The target was a DUF3887 domain-containing protein from Mycobacteriaceae: MAAAITALGIGVALGAAPGATAADAPDQVALTTIDDIAAGNYAAVTARFDPELQKRLSPKALQQVWDGYQRTFGAYQSHGGPEDTARGDLTVVNVPLQMDRMPGQFRVKIHPDGTIAGVYFLREGVPVP

The starting binder was an antibody Fv: VH: EVQLVQSGAEVKKPGASVKVSCKASGYFSDLDEYHWVRQAPGQGLEWIGGIIREFELRKYRRKFQGRVTMTADTSTSTVYMELSSLRSEDTAVYYCTRGRHIGSRELIGYWGQGTLVTVSS VL: DVQVTQSPSSLSASVGDRVTITCRSSQSLLDRRGNNLLSWYLHKPGKAPQLLIYGASNRASGVPDRFSGSGSGTDFTLTISSLQPEDFATYYCLQSRSVRPTFGQGTKVEIK

Folding the sequences together gives this model.
Amino acid sequence: MAAAITALGIGVALGAAPGATAADAPDQVALTTIDDIAAGNYAAVTARFDPELQKRLSPKALQQVWDGYQRTFGAYQSHGGPEDTARGDLTVVNVPLQMDRMPGQFRVKIHPDGTIAGVYFLREGVPVP
Amino acid sequence: EVQLVQSGAEVKKPGASVKVSCKASGYFSDLDEYHWVRQAPGQGLEWIGGIIREFELRKYRRKFQGRVTMTADTSTSTVYMELSSLRSEDTAVYYCTRGRHIGSRELIGYWGQGTLVTVSS
Amino acid sequence: DVQVTQSPSSLSASVGDRVTITCRSSQSLLDRRGNNLLSWYLHKPGKAPQLLIYGASNRASGVPDRFSGSGSGTDFTLTISSLQPEDFATYYCLQSRSVRPTFGQGTKVEIK
């Protein structure tokens, strides 16, 4: 592979800045969130919520929803790749879920600043409203 | 203590639709799984379908797929079952049901009083 | 779909008799955690059904101890140790392991 010499490139304004973890891509936020839920790390998940969602959905409440979902859909097995949909300022990320009894999907609504506006466990095929 | 109170008896002609309501007194949650079960005269219990509002989940016995719809209204603590294209063999007592507690291992524990639907020409 | 079949379809018994009803599933009712998703119900004409046993062997609250459930996987049994006058009814098993629960066809327990 030939080395390309970039004589007058515009600076790396897109380079990662120190402490930019809150700017993780929406897909990474969603995947980290479902992985944390599956691992039982509910407090880590709710720490990513915006203030309004934090008031409505505690770590304990999130656990209760996830437990109920698994009772209905079966034990969590794995997830597929994320799919993004824009809705106003929000990025809505859907992650397909493989469950023991029937497939589902995990949905995360994400603000431009990377905080979570909503989380949903749904049957397969629910469209983004 | 939870009570499931169903709407009253209905008489319908073949080809019509019926919508039966089931109001939960006491605790109601979108996480609760509600089911509908019927018993036709001289027949056993037959599961029709179930709904969990939180997950937007509706599941139906295959023979009812396409003519049954289950909905829930959280603001009134009420679930509904609508059965369309009624036939005489749909004459039955229809029960709404749910588990006794969120997270309980029994799928069906509380039962409504039943709603008789009669389909006759 | 998962089918469950009860045996016998009916029986005649006297007060005080020991009654045994079986439920056989076309597939295992064990979930990933080892729970058997099989329940038993009692049903009398004109009344709503009543839960007796859940998880194959757990007696529901308020159910007399003469009712017991046993079995695992595909073969399950409901036992009434000493039949009482109020026990003449139809009994159903229900599998809830699959996404579409199914009832057995019922077992009618009649007075001899």

All structures and effects on binding were computational judgments of a modelled interface, and none was measured.

The first variant was H:E54Y+L:S96D (H: and L: mark the binder's heavy and light chains, target residues have no prefix, and each chain is numbered sequentially). H:Glu54 had grazed Val65, Phe121 and Leu122, and L:Ser96 had hydrogen-bonded through its backbone to Arg101. The variant ranked better and became the parent, the running best used for further edits and comparisons. H:Tyr54 rested on Val65, while L:Asp96 kept the backbone bond and added a salt bridge with Arg101. Either the packing or the charge pairing may have helped.

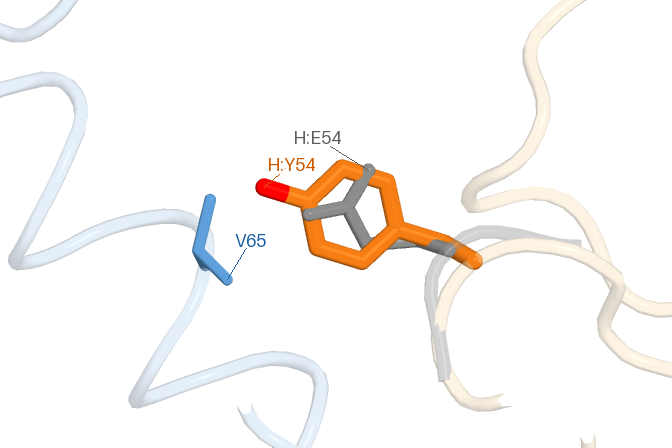
H:E54Y is shown beside Val65, with the old side chain gray, the new one orange and the target blue. Each close-up shows one of several predicted models, with close polar atoms joined by dashes; a bond that most other predictions lack is treated as absent in the text.

In H:F55V+H:R105Q, the first edit replaced a CDR-H2 ring that lay against Gly68, Tyr69 and Phe73 of a target helix and Phe121 of a strand, while its backbone paired with that of Arg123. H:Arg105 had no steady contact. This variant ranked far worse and could not be placed confidently on the target. Valine was probably too small to substitute for the ring, although its effect was not isolated.

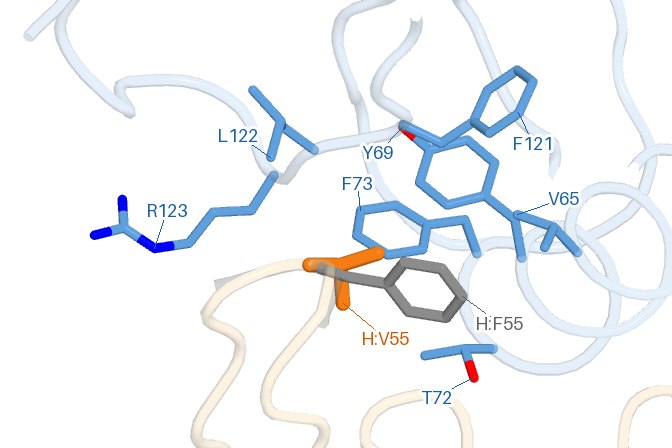
H:F55V is shown with Tyr69, Phe73, Phe121 and Arg123.

H:F55Y alone added a hydroxyl to that same ring between helix and strand. It was predicted to diminish binding greatly. The tyrosine hydrogen-bonded to the Tyr69 backbone and touched Thr72 instead of Gly68, and H:Tyr54 lost Val65. This largely aromatic site apparently accommodated the extra polar atom poorly, even with a hydrogen bond available.

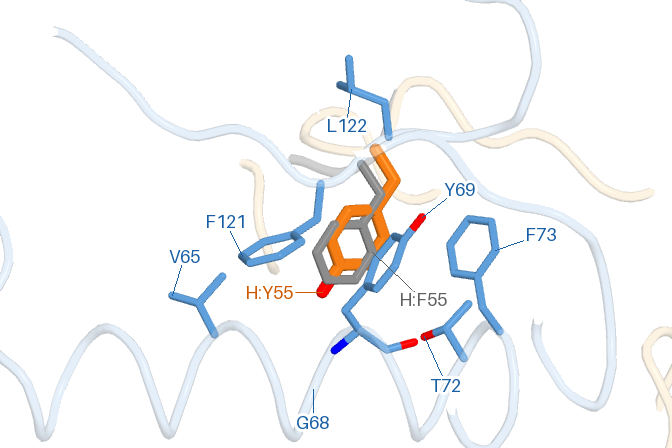
H:F55Y is shown with Gly68, Tyr69, Thr72 and Phe73.

H:I52V+H:F55V shortened both H:Ile52, which leaned on Thr72, and the residue facing Tyr69, Phe73 and Phe121. The pair ranked far worse. Again no reliable pose emerged, suggesting the shared H:F55V as the cause.

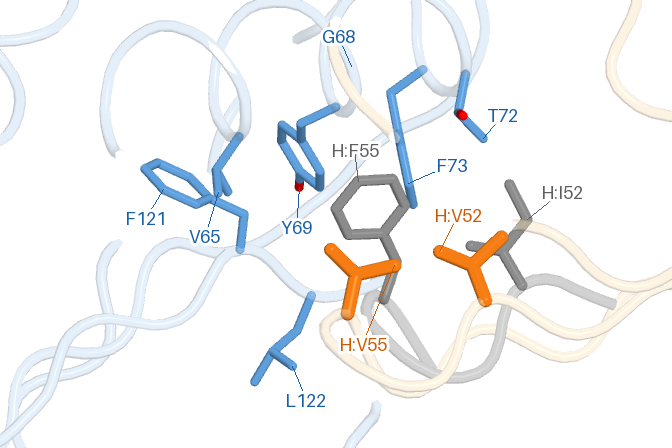
H:I52V+H:F55V is shown with Tyr69, Thr72, Phe73 and Phe121.

H:I52V+H:Y54V trimmed the side chains resting on Thr72 and Val65, respectively. Predicted to boost binding, it became the parent. H:Val52 only brushed Thr72, and H:Val54 skimmed Phe121 and Leu122, but H:Phe55 now reached Thr72 and the L:Arg32 backbone bonded to Asp100. Smaller neighbours may have let the phenylalanine settle more fully.

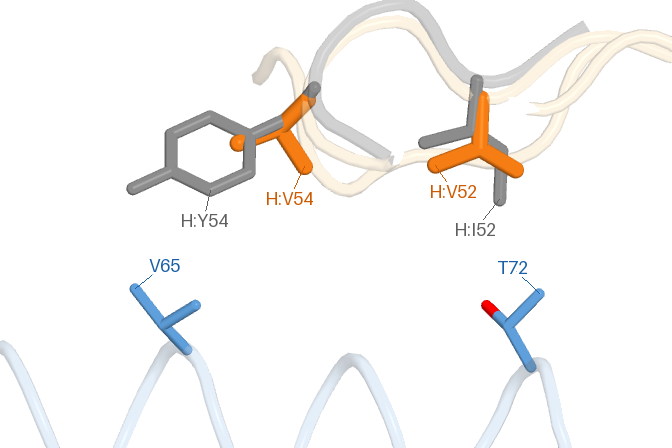
H:I52V+H:Y54V is shown with Val65 and Thr72.

H:F55Y+H:E56I altered the helix-facing ring and adjacent H:Glu56, which contacted Leu122 and Val126 and bonded through its backbone to Arg123. The result ranked far worse. Isoleucine preserved the glutamate's contacts, tyrosine bonded to the Val65 and Tyr69 backbones, and H:His101 and H:Glu106 gained polar contacts with Arg71. The added bonds seemingly could not offset the cost of tyrosine.

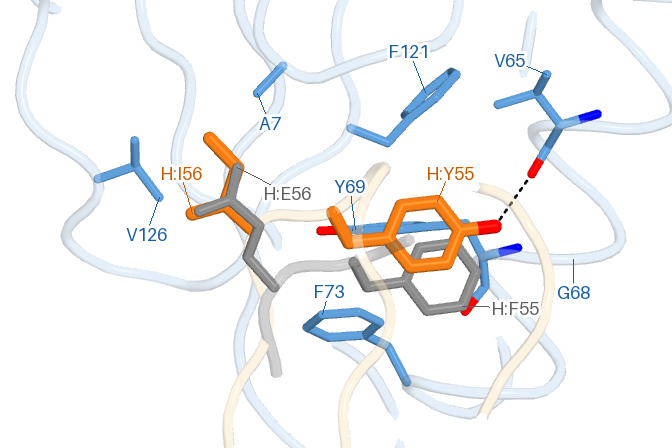
H:F55Y+H:E56I is shown with Val65, Tyr69, Phe121 and Val126.

H:F55Y+L:L37R combined the same ring edit with replacement of a leucine that lightly touched Arg101. Predicted binding diminished sharply. The pose shifted, and the ring lost Gly68 and Phe121. L:Arg37 bonded to the Arg71 backbone but sat near the positive Arg101, so repulsion may have compounded the tyrosine's effect.

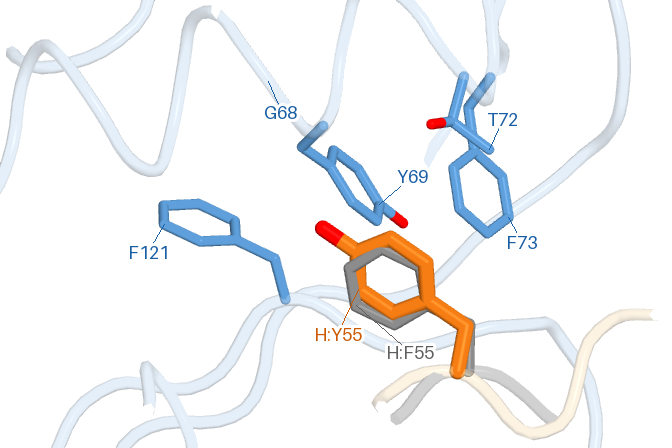
H:F55Y is shown with Gly68, Tyr69 and Phe121, with the parent overlaid on the new pose.

H:F55S+H:R100K removed the ring spanning helix and strand and exchanged an arginine that grazed Arg71. It ranked far worse, with no dependable placement on the target. Loss of the ring's nonpolar surface was a likelier cause than the conservative change to lysine.

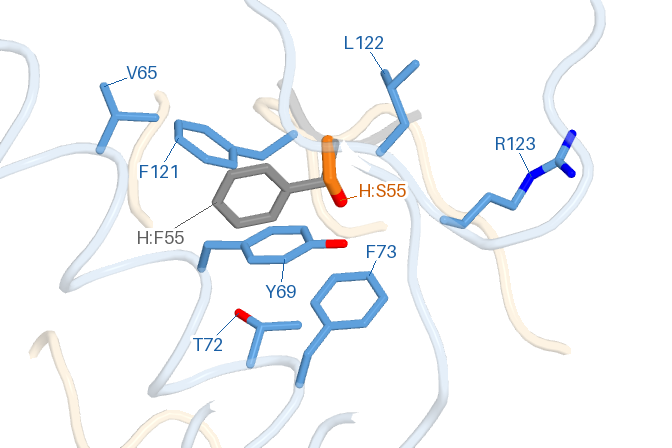
H:F55S is shown on the parent's pose with Tyr69, Phe73 and Phe121.

L:R97Y replaced a CDR-L3 arginine that formed a salt bridge with Asp100 and bonded to its backbone. This edit was predicted to diminish binding. Tyrosine made only a backbone bond to Arg101, L:Arg32 lost Gln77 and its bond to Asp100, and the L:Asp96 salt bridge disappeared. The arginine probably steadied a wider polar network on this target loop.

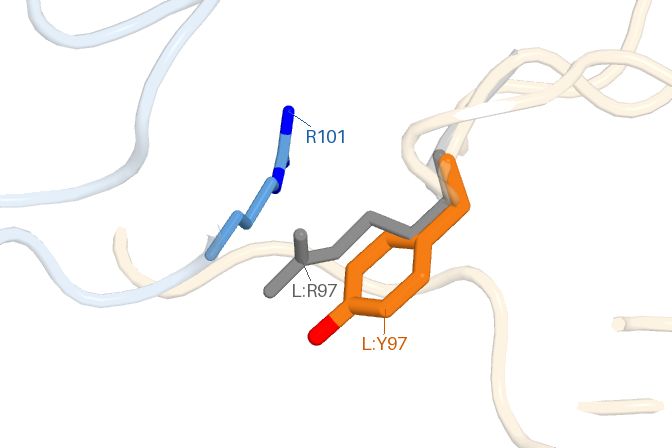
L:R97Y is shown with Arg101, with the parent overlaid on the new pose.

L:R97L+L:V99L changed that partner of Asp100 together with a valine lying against Met102. The variant ranked far worse. L:Leu99 retained Met102, whereas L:Leu97 scarcely reached Arg101 and offered Asp100 no charge. The missing salt bridge again fitted the decline, though the bulkier L:Leu99 may have contributed.

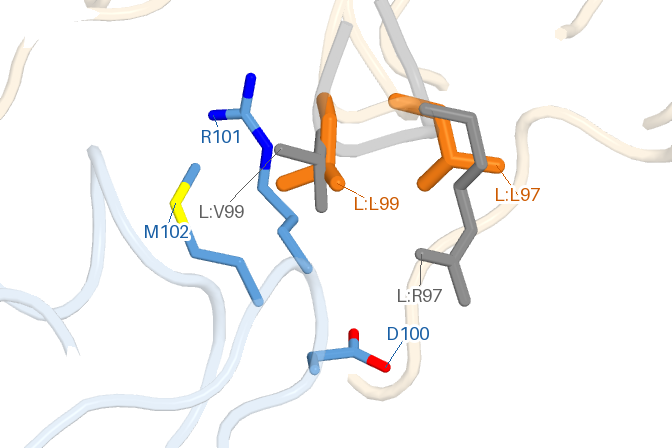
L:R97L+L:V99L is shown with Asp100, Arg101 and Met102.

H:E56Q+H:G103W neutralized the glutamate beside Leu122, Arg123 and Val126 and enlarged a glycine that had no stable contact. The ranking was essentially unchanged. Glutamine kept the old contacts and tryptophan met Gln64, while the L:Asp96 salt bridge was lost. Gains and losses may have cancelled, and the parent was retained.

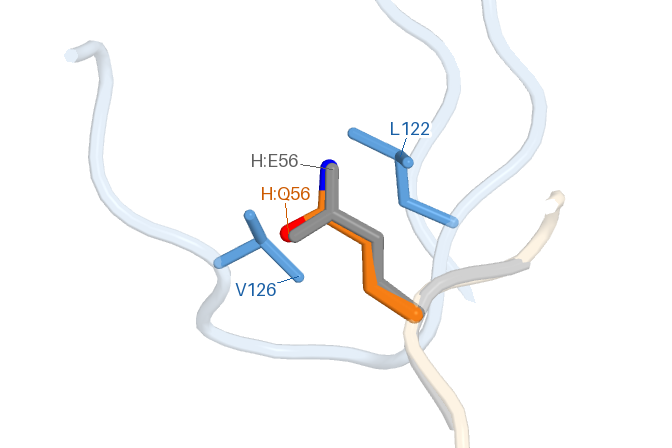
H:E56Q is shown with Leu122 and Val126.

H:S104P changed a CDR-H3 serine with no lasting hold on the target. It ranked better and became the parent. Proline itself only grazed Arg71, but neighbouring H:Arg105 now bonded to the Arg71 backbone and lay against Arg101 despite their like charges. Proline restricts backbone motion and may have held the loop in a useful shape.

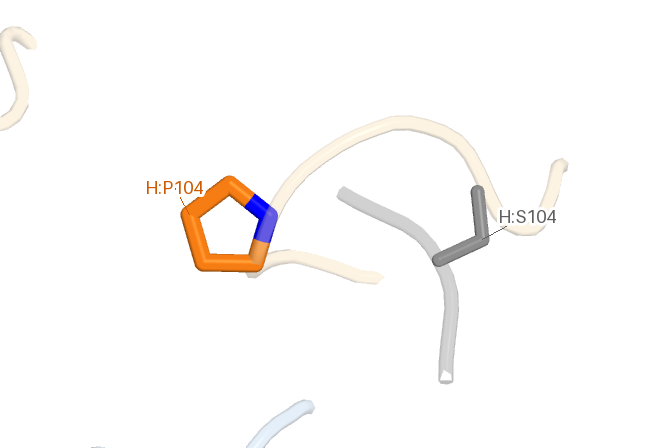
H:S104P is shown with the parent overlaid on the new pose and no target residue close enough to draw.

H:F55M put a flexible nonpolar chain in place of the ring that touched Gly68, Tyr69, Thr72, Phe73 and Phe121. The variant ranked far worse. Methionine kept the backbone pairing with Arg123 but missed Gly68 and Phe121, and H:Glu56 lost Leu122. The site appeared to require the ring's shape as well as its hydrophobicity.

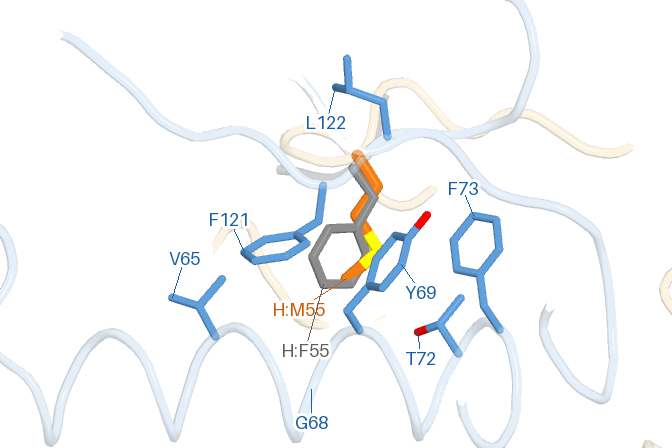
H:F55M is shown with Gly68, Tyr69, Phe73 and Phe121.

H:L31I+L:D96T edited a leucine resting on Val65 and the aspartate paired with Arg101. Together the edits were predicted to diminish binding greatly. Isoleucine still met Val65, but threonine made no steady contact. H:Phe55 also lost Thr72, and CDR-H3 loosened around Arg71. Losing the charge pair plausibly mattered, though isoleucine's different branching could also have disturbed the helix contacts.

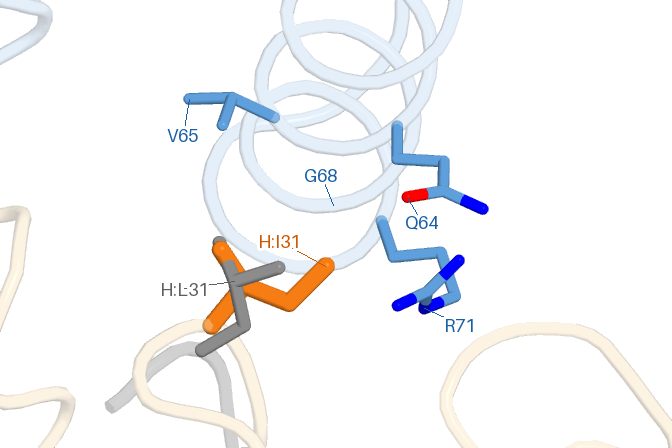
H:L31I is shown with Gln64, Val65, Gly68 and Arg71.

L:L37Y enlarged the CDR-L1 leucine that brushed Arg101. It ranked worse. Tyrosine found no consistent partner on the target, and L:Arg32 came away from Asp100. The larger side chain may have displaced its own loop.

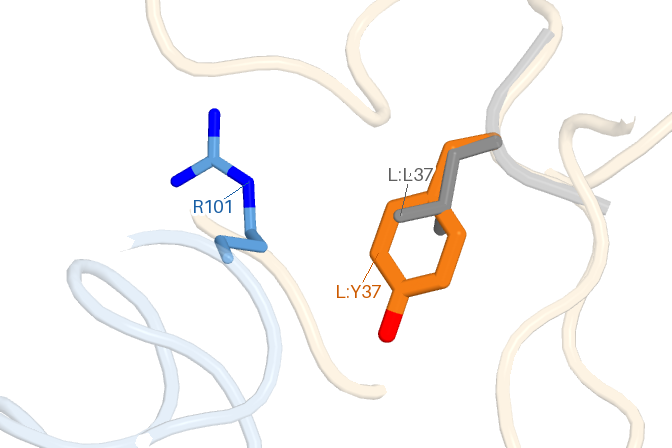
L:L37Y is shown with Arg101.

The best design overall was the H:S104P variant, which carried H:I52V+H:E54V+H:S104P+L:S96D relative to the start. It ranked far better than the starting binder, and its interface was predicted with confidence. Its sequence was: VH: EVQLVQSGAEVKKPGASVKVSCKASGYFSDLDEYHWVRQAPGQGLEWIGGIVRVFELRKYRRKFQGRVTMTADTSTSTVYMELSSLRSEDTAVYYCTRGRHIGPRELIGYWGQGTLVTVSS VL: DVQVTQSPSSLSASVGDRVTITCRSSQSLLDRRGNNLLSWYLHKPGKAPQLLIYGASNRASGVPDRFSGSGSGTDFTLTISSLQPEDFATYYCLQDRSVRPTFGQGTKVEIK

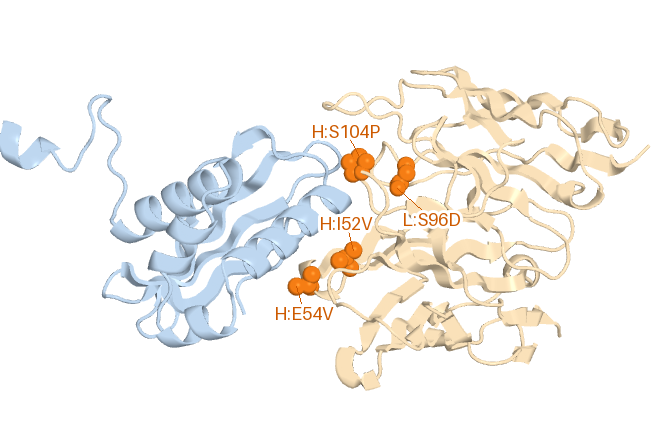
The final complex is shown with the target pale blue, the binder pale orange and the side chains that differ from the start as orange spheres.

Above all, the predictions favored H:Phe55, with its ring between the target helix and Phe121 and its backbone paired with Arg123. Every variant with tyrosine, methionine, valine or serine there ranked far worse. Beside it, the compact H:Val52 and H:Val54 were favored as a pair, while the charge of H:Glu56 seemed dispensable. At the target loop, the predictions favored complementary charges, L:Arg97 for Asp100 and L:Asp96 for Arg101, although the aspartate was never changed alone. They also favored the rigid H:Pro104 near Arg71. The choices to avoid were replacing H:Phe55, removing either CDR-L3 charge, and adding bulk at L:Leu37.